Designing a nanobody against the phosphocarrier protein HPr

The target is HPr from Micrococcales: MLERRVTVAIAEGLHARPAAMFAKLAGEQSAKVTIGKVGGEQVATDSILGVMTLGAGFGDVVLLQADDEGAAEALAVLAEYLATED

The starting nanobody, numbered sequentially along its chain, is: QVQLVESGGGLVQAGGSLRLSCAASESLSSLVAVGWFRQAPGPEREFVATIYISDGKTYYRNSVKGRFTISRDNAKNTVYLQMNNMKPEDTAVYYCAAERRGPGAGEPNTLYWGQGTQVTVSS

A model of the two together, with the target as the first chain:
């Protein structure tokens, strides 16, 4: 199990447009990644509604997890998206 | 195309209850998840509740936990939002959203929205 903590740098957070793009990026990865707020439940990253369910806003810390082949690359791609200011 | 029709909105006194329905034009089993969102006067549509179709797992906005329940009836292709102990801050247009998996490998999922139903909670 690999994991990565990321502070969300997207100004509007994981609302509809950023959530759809994030879910699309997640679906393109070879590893399955989950995301959750610290202390919260992990949800699938390749579901738009799943990502929106988090209510993750600017400055929130989220935990990404994966243990499939390709996990390191998948975590890096998704973490970079979340950490990049829009 | 998935078509969603919300119903059950209206005017309710604080402390009262309403049940919203979201009828889908296709089997719920073809969907990844169905959720409810709301938009109060103002710019943002906020998350209320989601149900994942495959395992029935549910998620709620913290401010509605214990008061609202999302459920489904697979036979009627319908998802419900039971809203109890309603408060004036629950006043909003409520939207149903459904997510369908992309049609082929690498195709992104699609999110479909209903037309919305007005819920007004008077004090």
């Amino acid at each position: 199990m690999l994991e990565r903590r990321v502070t969300v740098a997207i100004a509007e957070g994981l609302h509809a447009r950023p959530a759809a793009m994030f879910a699309k990026l997640a679906g393109e990865q070879s590893a399955k990644v989950t995301i959750g707020k610290v202390g919260g439940e992990q949800v699938a990253t390749d579901s738009i509604l799943g990502v929106m369910t988090l209510g993750a806003g600017f400055g929130d810390v989220v935990l990404l997890q994966a243990d499939d082949e390709g996990a390191a690359e998948a975590l890096a791609v998704l973490a970079e998206y979340l950490a990049t200011e829009d | 195309q998935v078509q969603l029709v919300e119903s059950g909105g209206g005017l309710v006194q604080a402390g009262g209850s309403l049940r919203l329905s979201c009828a889908a034009s296709e089997s719920l089993s073809s969907l990844v998840a169905v959720g409810w969102f709301r938009q109060a006067p103002g710019p943002e549509r906020e998350f209320v509740a989601t149900i994942y179709i495959s395992d029935g797992k549910t998620y709620y906005r913290n401010s509605v936990k214990g008061r609202f329940t999302i459920s489904r009836d697979n036979a009627k292709n319908t998802v419900y939002l039971q809203m109890n102990n309603m408060k004036p801050e629950d006043t909003a247009v409520y939207y149903c959203a459904a997510e369908r998996r992309g049609p082929g490998a690498g195709e992104p999922n699609t999110l479909y929205w209903g037309q919305g139903t007005q819920v007004t909670v008077s004090s």

All structures and binding outcomes here are computed predictions, with no affinity measurements behind them.

What happens when the starting design, our first reference, receives K57G, Y59I, E99M and L111F? On the target, K57 forms a salt bridge with E41, Y59 rests against E41, V43 and T53, E99 hydrogen-bonds to S47 and the backbone of I48 and L49, and L111 lies against I48 and L49. The variant comes out far behind in the prediction, with no reliable pose. Losing several polar interactions at once may be responsible.

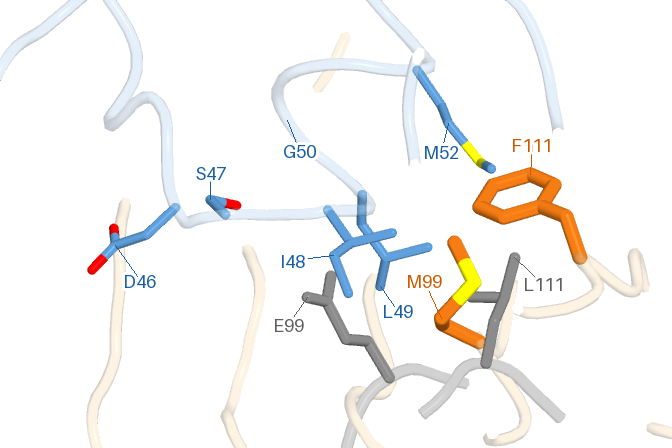
E99M and L111F near target residues D46 to G50 and M52, with old side chains gray, new ones orange and the target's residues blue. Throughout, dashed lines are the polar contacts of just the one model drawn; the description keeps to bonds found in a majority of the models.

Is there room for G35P in CDR1, where the glycine only grazes the target's L49? The mutation is predicted to be severely damaging, and the model cannot place the binder with confidence. Proline restricts the backbone and lacks an amide hydrogen, so it may disturb the nanobody's own strand.

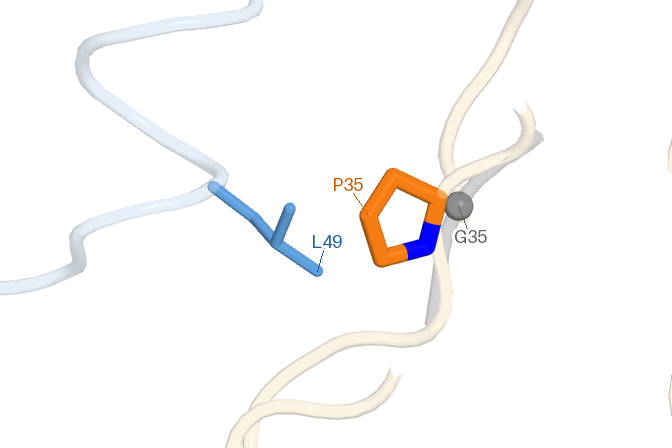
G35P beside the target's L49, laid onto the reference pose.

How about V32Y, at a CDR1 valine that just brushes the target's S47? This variant comes out ahead in the prediction and becomes the reference. The tyrosine hydrogen-bonds to the target's D46 and packs against D46 and S47, while the binder's Y52 gains hydrogen bonds to S47 and the G50 backbone. A longer side chain with a polar tip seems to reach a loop that valine could not engage.

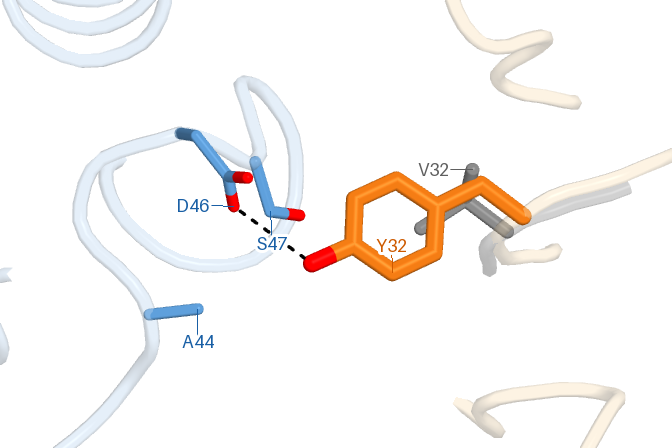
V32Y with the target's A44, D46 and S47.

What if A33V is paired with E99L? A33 makes only slight contact with the target's L49, while E99 holds its hydrogen bonds to S47, I48 and L49. By the model, the variant is far less likely to bind, and no dependable pose emerges. Target residues I48 and L49 begin a helix, where exposed backbone NH groups suit a carboxylate. Leucine cannot accept those bonds, though the valine may also contribute.

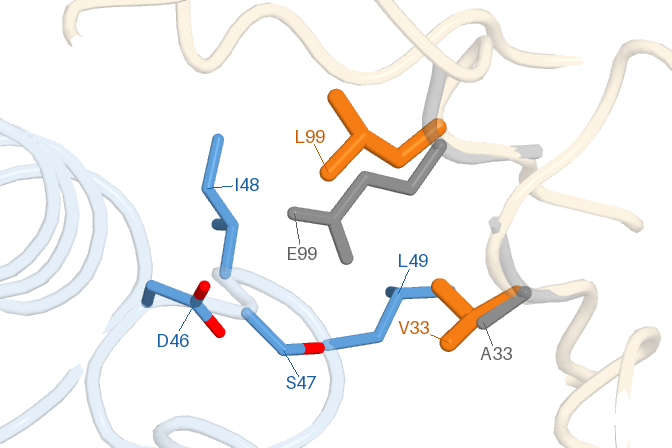
E99L and A33V near target residues D46 to L49, laid onto the reference pose.

How does the reference respond to Y59W, R101L, G106K and L111W? On the target, Y59 packs against E41 and V43, R101 forms a salt bridge with D46, G106 skims E28, and L111 covers I48 and L49. The set is predicted to be highly damaging, leaving the pose uncertain. Crowding by the tryptophans and removal of the salt bridge are both plausible causes.

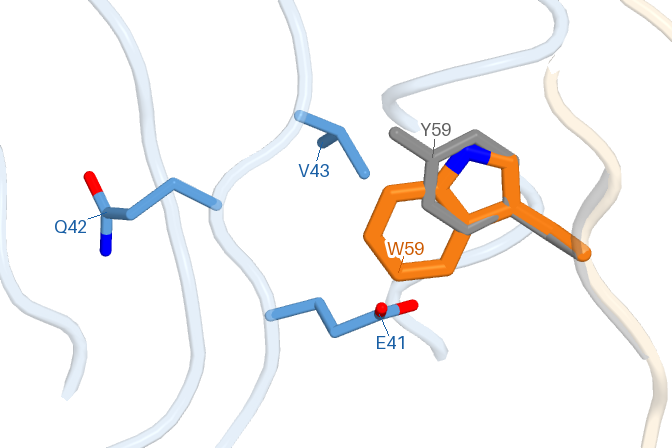
Y59W beside the target's E41, Q42 and V43, laid onto the reference pose.

What do A33W and T50M do around the target's L49, which A33 grazes and T50 packs against? The variant falls far behind in the prediction. The binder adopts a different pose, with W33 on the target's A20 and M21, and M50 on M21 and K24. The pair is probably too bulky to leave room for L49.

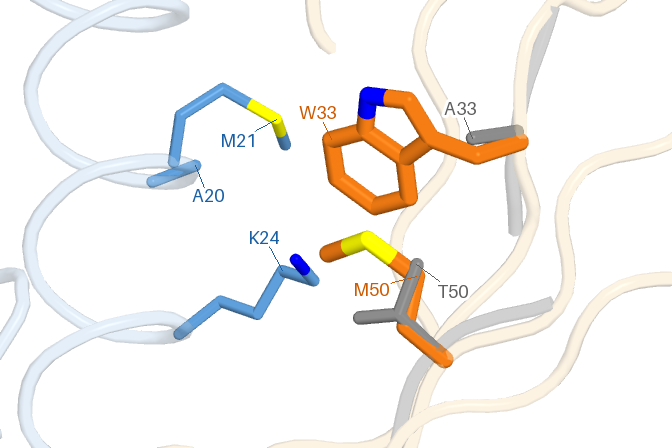
T50M and A33W near the target's A20, M21 and K24, with the old binder laid onto the new pose.

And L111Y alone, at the leucine lying against the target's I48 and L49? The model rates this variant less likely to bind. The tyrosine touches I48 and A20 but no longer packs on L49. The binder's E107 gains a salt bridge to the target's K24, but P108 leaves K24, and R101 and N109 lose their bonds to D46. The larger ring appears to shift CDR3 at a net cost.

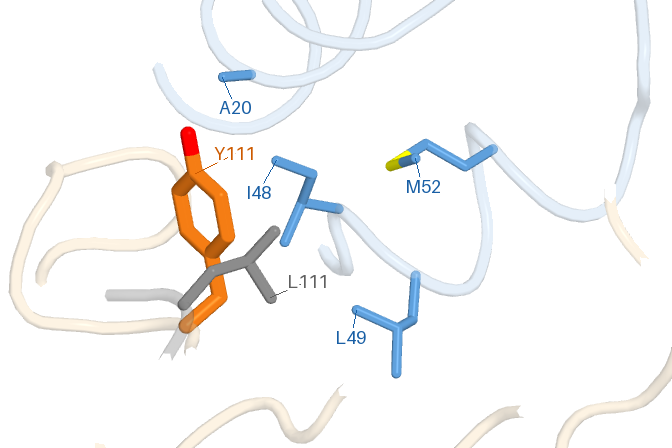
L111Y among the target's A20, I48, L49 and M52.

Where do Y32V, Y52H, I53L and D55S lead? Y32 hydrogen-bonds to the target's D46 and Y52 to S47 and the G50 backbone, while the binder's I53 and D55 have no consistent partner. The variant comes out behind in the prediction. V32 and H52 merely brush the target, L53 and S55 form nothing lasting, and the binder's R101 loses its salt bridge. A weaker hold on the target's D46 and S47 is the likely explanation.

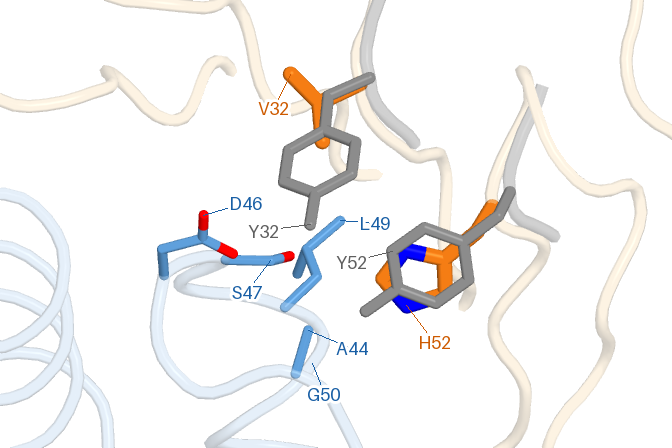
Y52H and Y32V near the target's A44, D46, S47, L49 and G50.

What follows from T50L with P108G, when T50 sits against the target's L49 and P108 against K24? The pair is predicted to be advantageous and is carried forward as the reference. L50 packs on both L49 and T53, and G108 hardly meets K24. The binder's A97 now contacts L49 and its G106 backbone bonds to K24, although Y52 loses its bond to G50. Leucine may fill the hydrophobic site better, and glycine may let CDR3 settle.

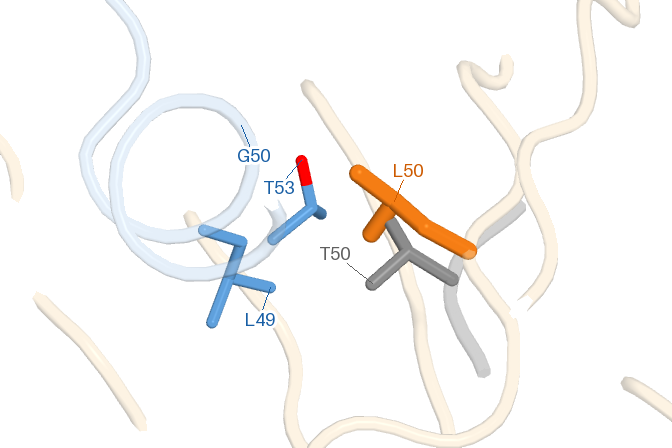
T50L beside the target's L49, G50 and T53.

Next, what of Y52W and E99F, which replace two residues hydrogen-bonded to the target's S47? Binding becomes much less likely by the model, which finds no convincing pose. Phenylalanine cannot supply the bonds E99 makes there and at the start of the helix, and the two large rings may crowd the site.

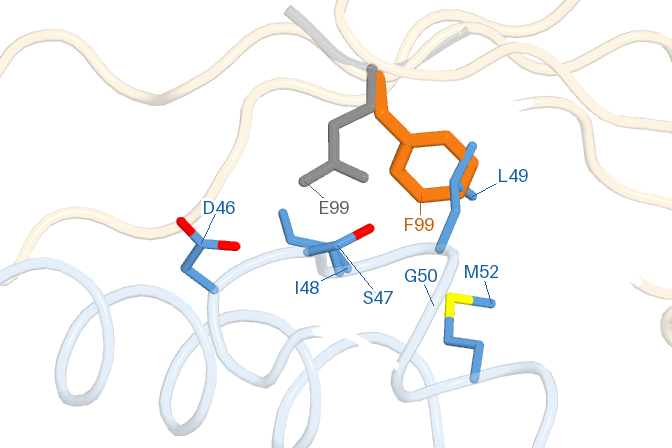
E99F near target residues D46 to G50 and M52, laid onto the reference pose.

What does G108E change, at a glycine only lightly touching the target's K24? It is predicted to be tolerated, scoring about level, and the reference stays. The glutamate packs against K24 without forming a salt bridge, while the binder's G106 loses its backbone bond to that lysine. The gain and loss may cancel.

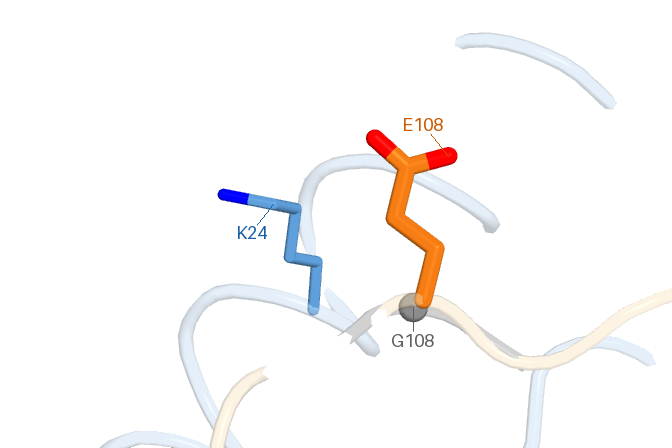
G108E next to the target's K24.

How does a variant with Y32V, L50T, Y52F and G108P fare? On the target, Y32 bonds to D46, L50 covers L49 and T53, Y52 bonds to S47, and G108 skims K24. It lands far behind in the prediction. T50 bonds to T53, F52 packs on S47 and G50, and P108 meets K24, but V32 scarcely reaches the target, and the binder's R101 salt bridge and A97 packing disappear. Three of these mutations undo earlier gains, so the result says little about F52.

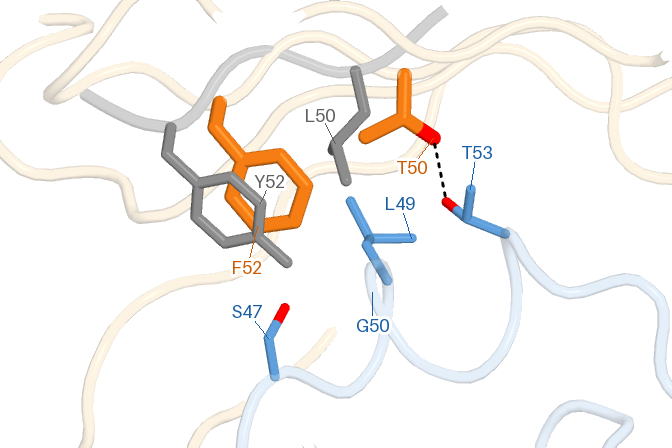
L50T and Y52F with the target's S47, L49, G50 and T53.

What about A33T, Y52F, D55S and G106D together? A33 grazes the target's L49, Y52 bonds to S47, D55 has no steady partner, and the G106 backbone bonds to K24. By the model this variant is more likely to bind, and it becomes the reference. F52 spreads over the target's V43, A44 and S47, and the binder's Y59 adds packing on Q42. T33 touches only lightly, S55 remains free, D106 keeps the backbone bond, and E99 loses its bond to L49. Broader packing on the target's loop may help, but no single mutation can be credited.

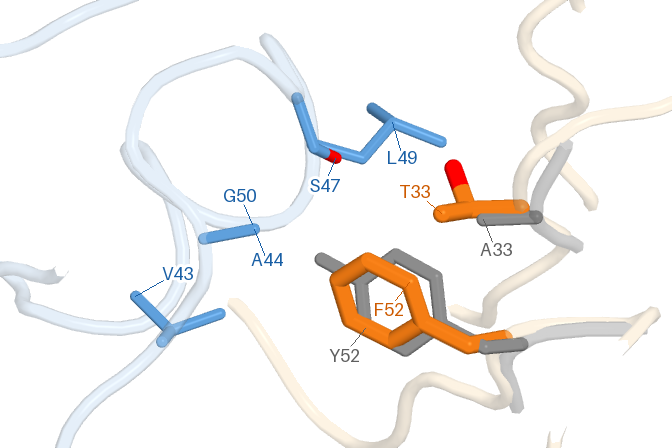
Y52F and A33T near the target's V43, A44, S47, L49 and G50.

How do G35F, F52W, E99L and D106S play out? On the target, G35 lies just beside L49, F52 covers V43, A44 and S47, E99 bonds to S47 and I48, and the D106 backbone bonds to K24. The combination is predicted to be very damaging, and the binder has no well-defined placement. Added bulk and the missing carboxylate at position 99 could each account for this.

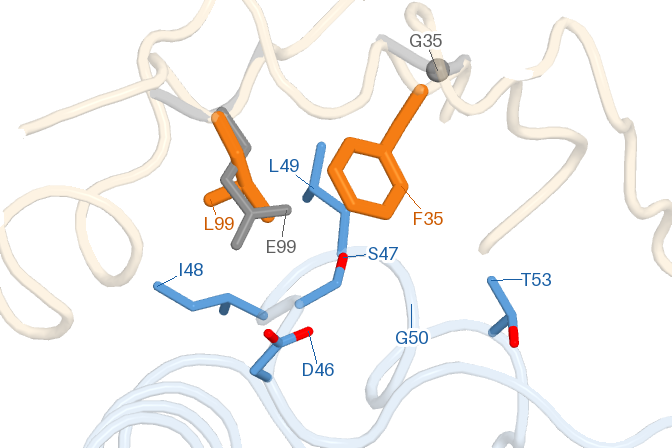
E99L and G35F near target residues D46 to G50 and T53, laid onto the reference pose.

What comes of F52Y with Y59V? F52 lies on the target's V43, A44 and S47, while Y59 packs along E41, Q42 and V43 and bonds to the Q42 backbone. The prediction puts this variant behind. Both new residues make only glancing contacts, although the binder's E99 regains its bond to L49. Valine is probably too short to follow the target's loop, and the added hydroxyl at position 52 may also matter.

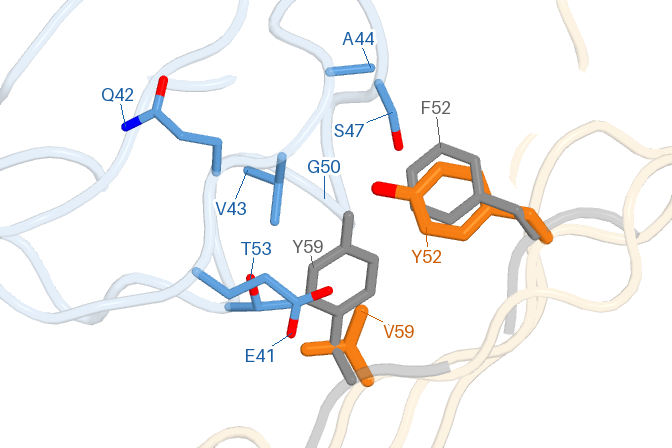
F52Y and Y59V near target residues E41 to A44, S47, G50 and T53.

Consider E99N with R101Y: what happens to the bonds from E99 to the target's S47 and I48, and to the salt bridge from R101 to D46? The variant is much less likely to bind, by the model. N99 still bonds to S47 and the helix backbone, but Y101 finds no stable partner and the binder's D106 releases K24. Hydrogen bonds alone may not replace the two charges, though their separate roles remain untested.

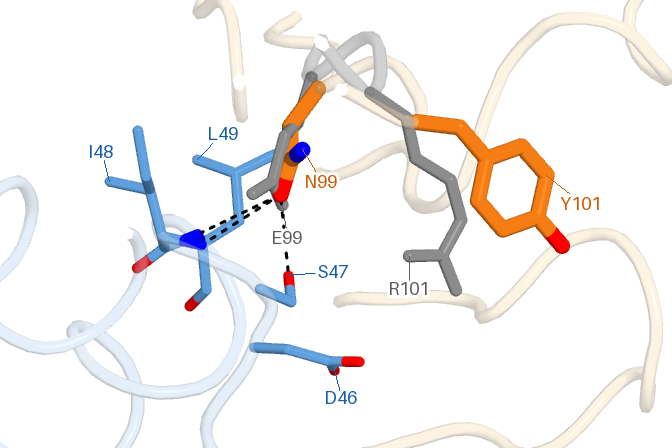
E99N and R101Y near target residues D46 to L49.

What does L50T do by itself, at the leucine covering the target's L49 and T53? It comes out behind in the prediction. Threonine only skims both residues, and although the binder's T33 now packs on L49, Y59 loses its packing on Q42. This single mutation supports the idea that leucine's hydrophobic reach contributed to the earlier gain.

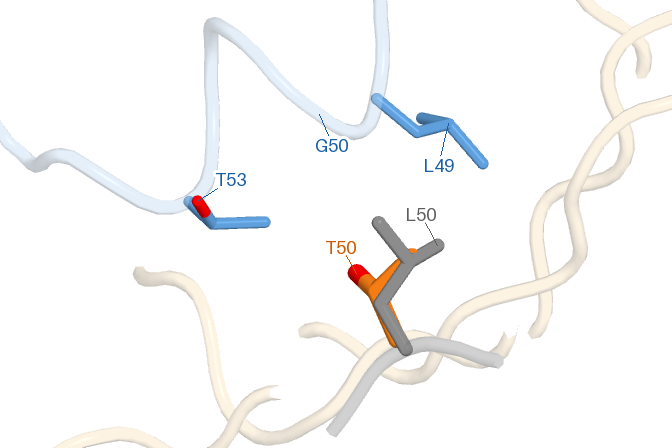
L50T beside the target's L49, G50 and T53.

The best design overall carries V32Y, A33T, T50L, Y52F, D55S, G106D and P108G, and comes out far ahead of the start in the prediction, with a confidently modelled interface: QVQLVESGGGLVQAGGSLRLSCAASESLSSLYTVGWFRQAPGPEREFVALIFISSGKTYYRNSVKGRFTISRDNAKNTVYLQMNNMKPEDTAVYYCAAERRGPGADEGNTLYWGQGTQVTVSS

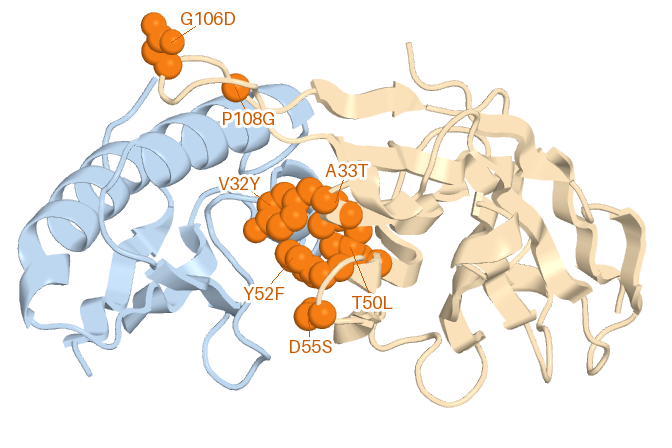
The final complex, with the target pale blue, the binder pale orange and the side chains that differ from the start as orange spheres.

The predictions favor a binder that surrounds the target's I48, L49, M52 and T53 with well-fitted hydrophobic side chains, here F37, F47, L50, A97 and L111. Beside that patch, they favor glutamate at binder position 99 for the target's S47 and helix backbone, with Y32, R101 and N109 engaging D46. Aromatic F52 and Y59 cover the target's loop from E41 to S47. At the edges, the binder's D106 backbone meets K24 and its E44 meets H15, while position 108 accepts glycine or glutamate.

The predictions disfavor proline at binder position 35, tyrosine at 111 and a return to threonine at 50. They also argue against large residues at 33 and 50 together, and against replacing E99 or R101, although those two were only ever changed alongside other residues.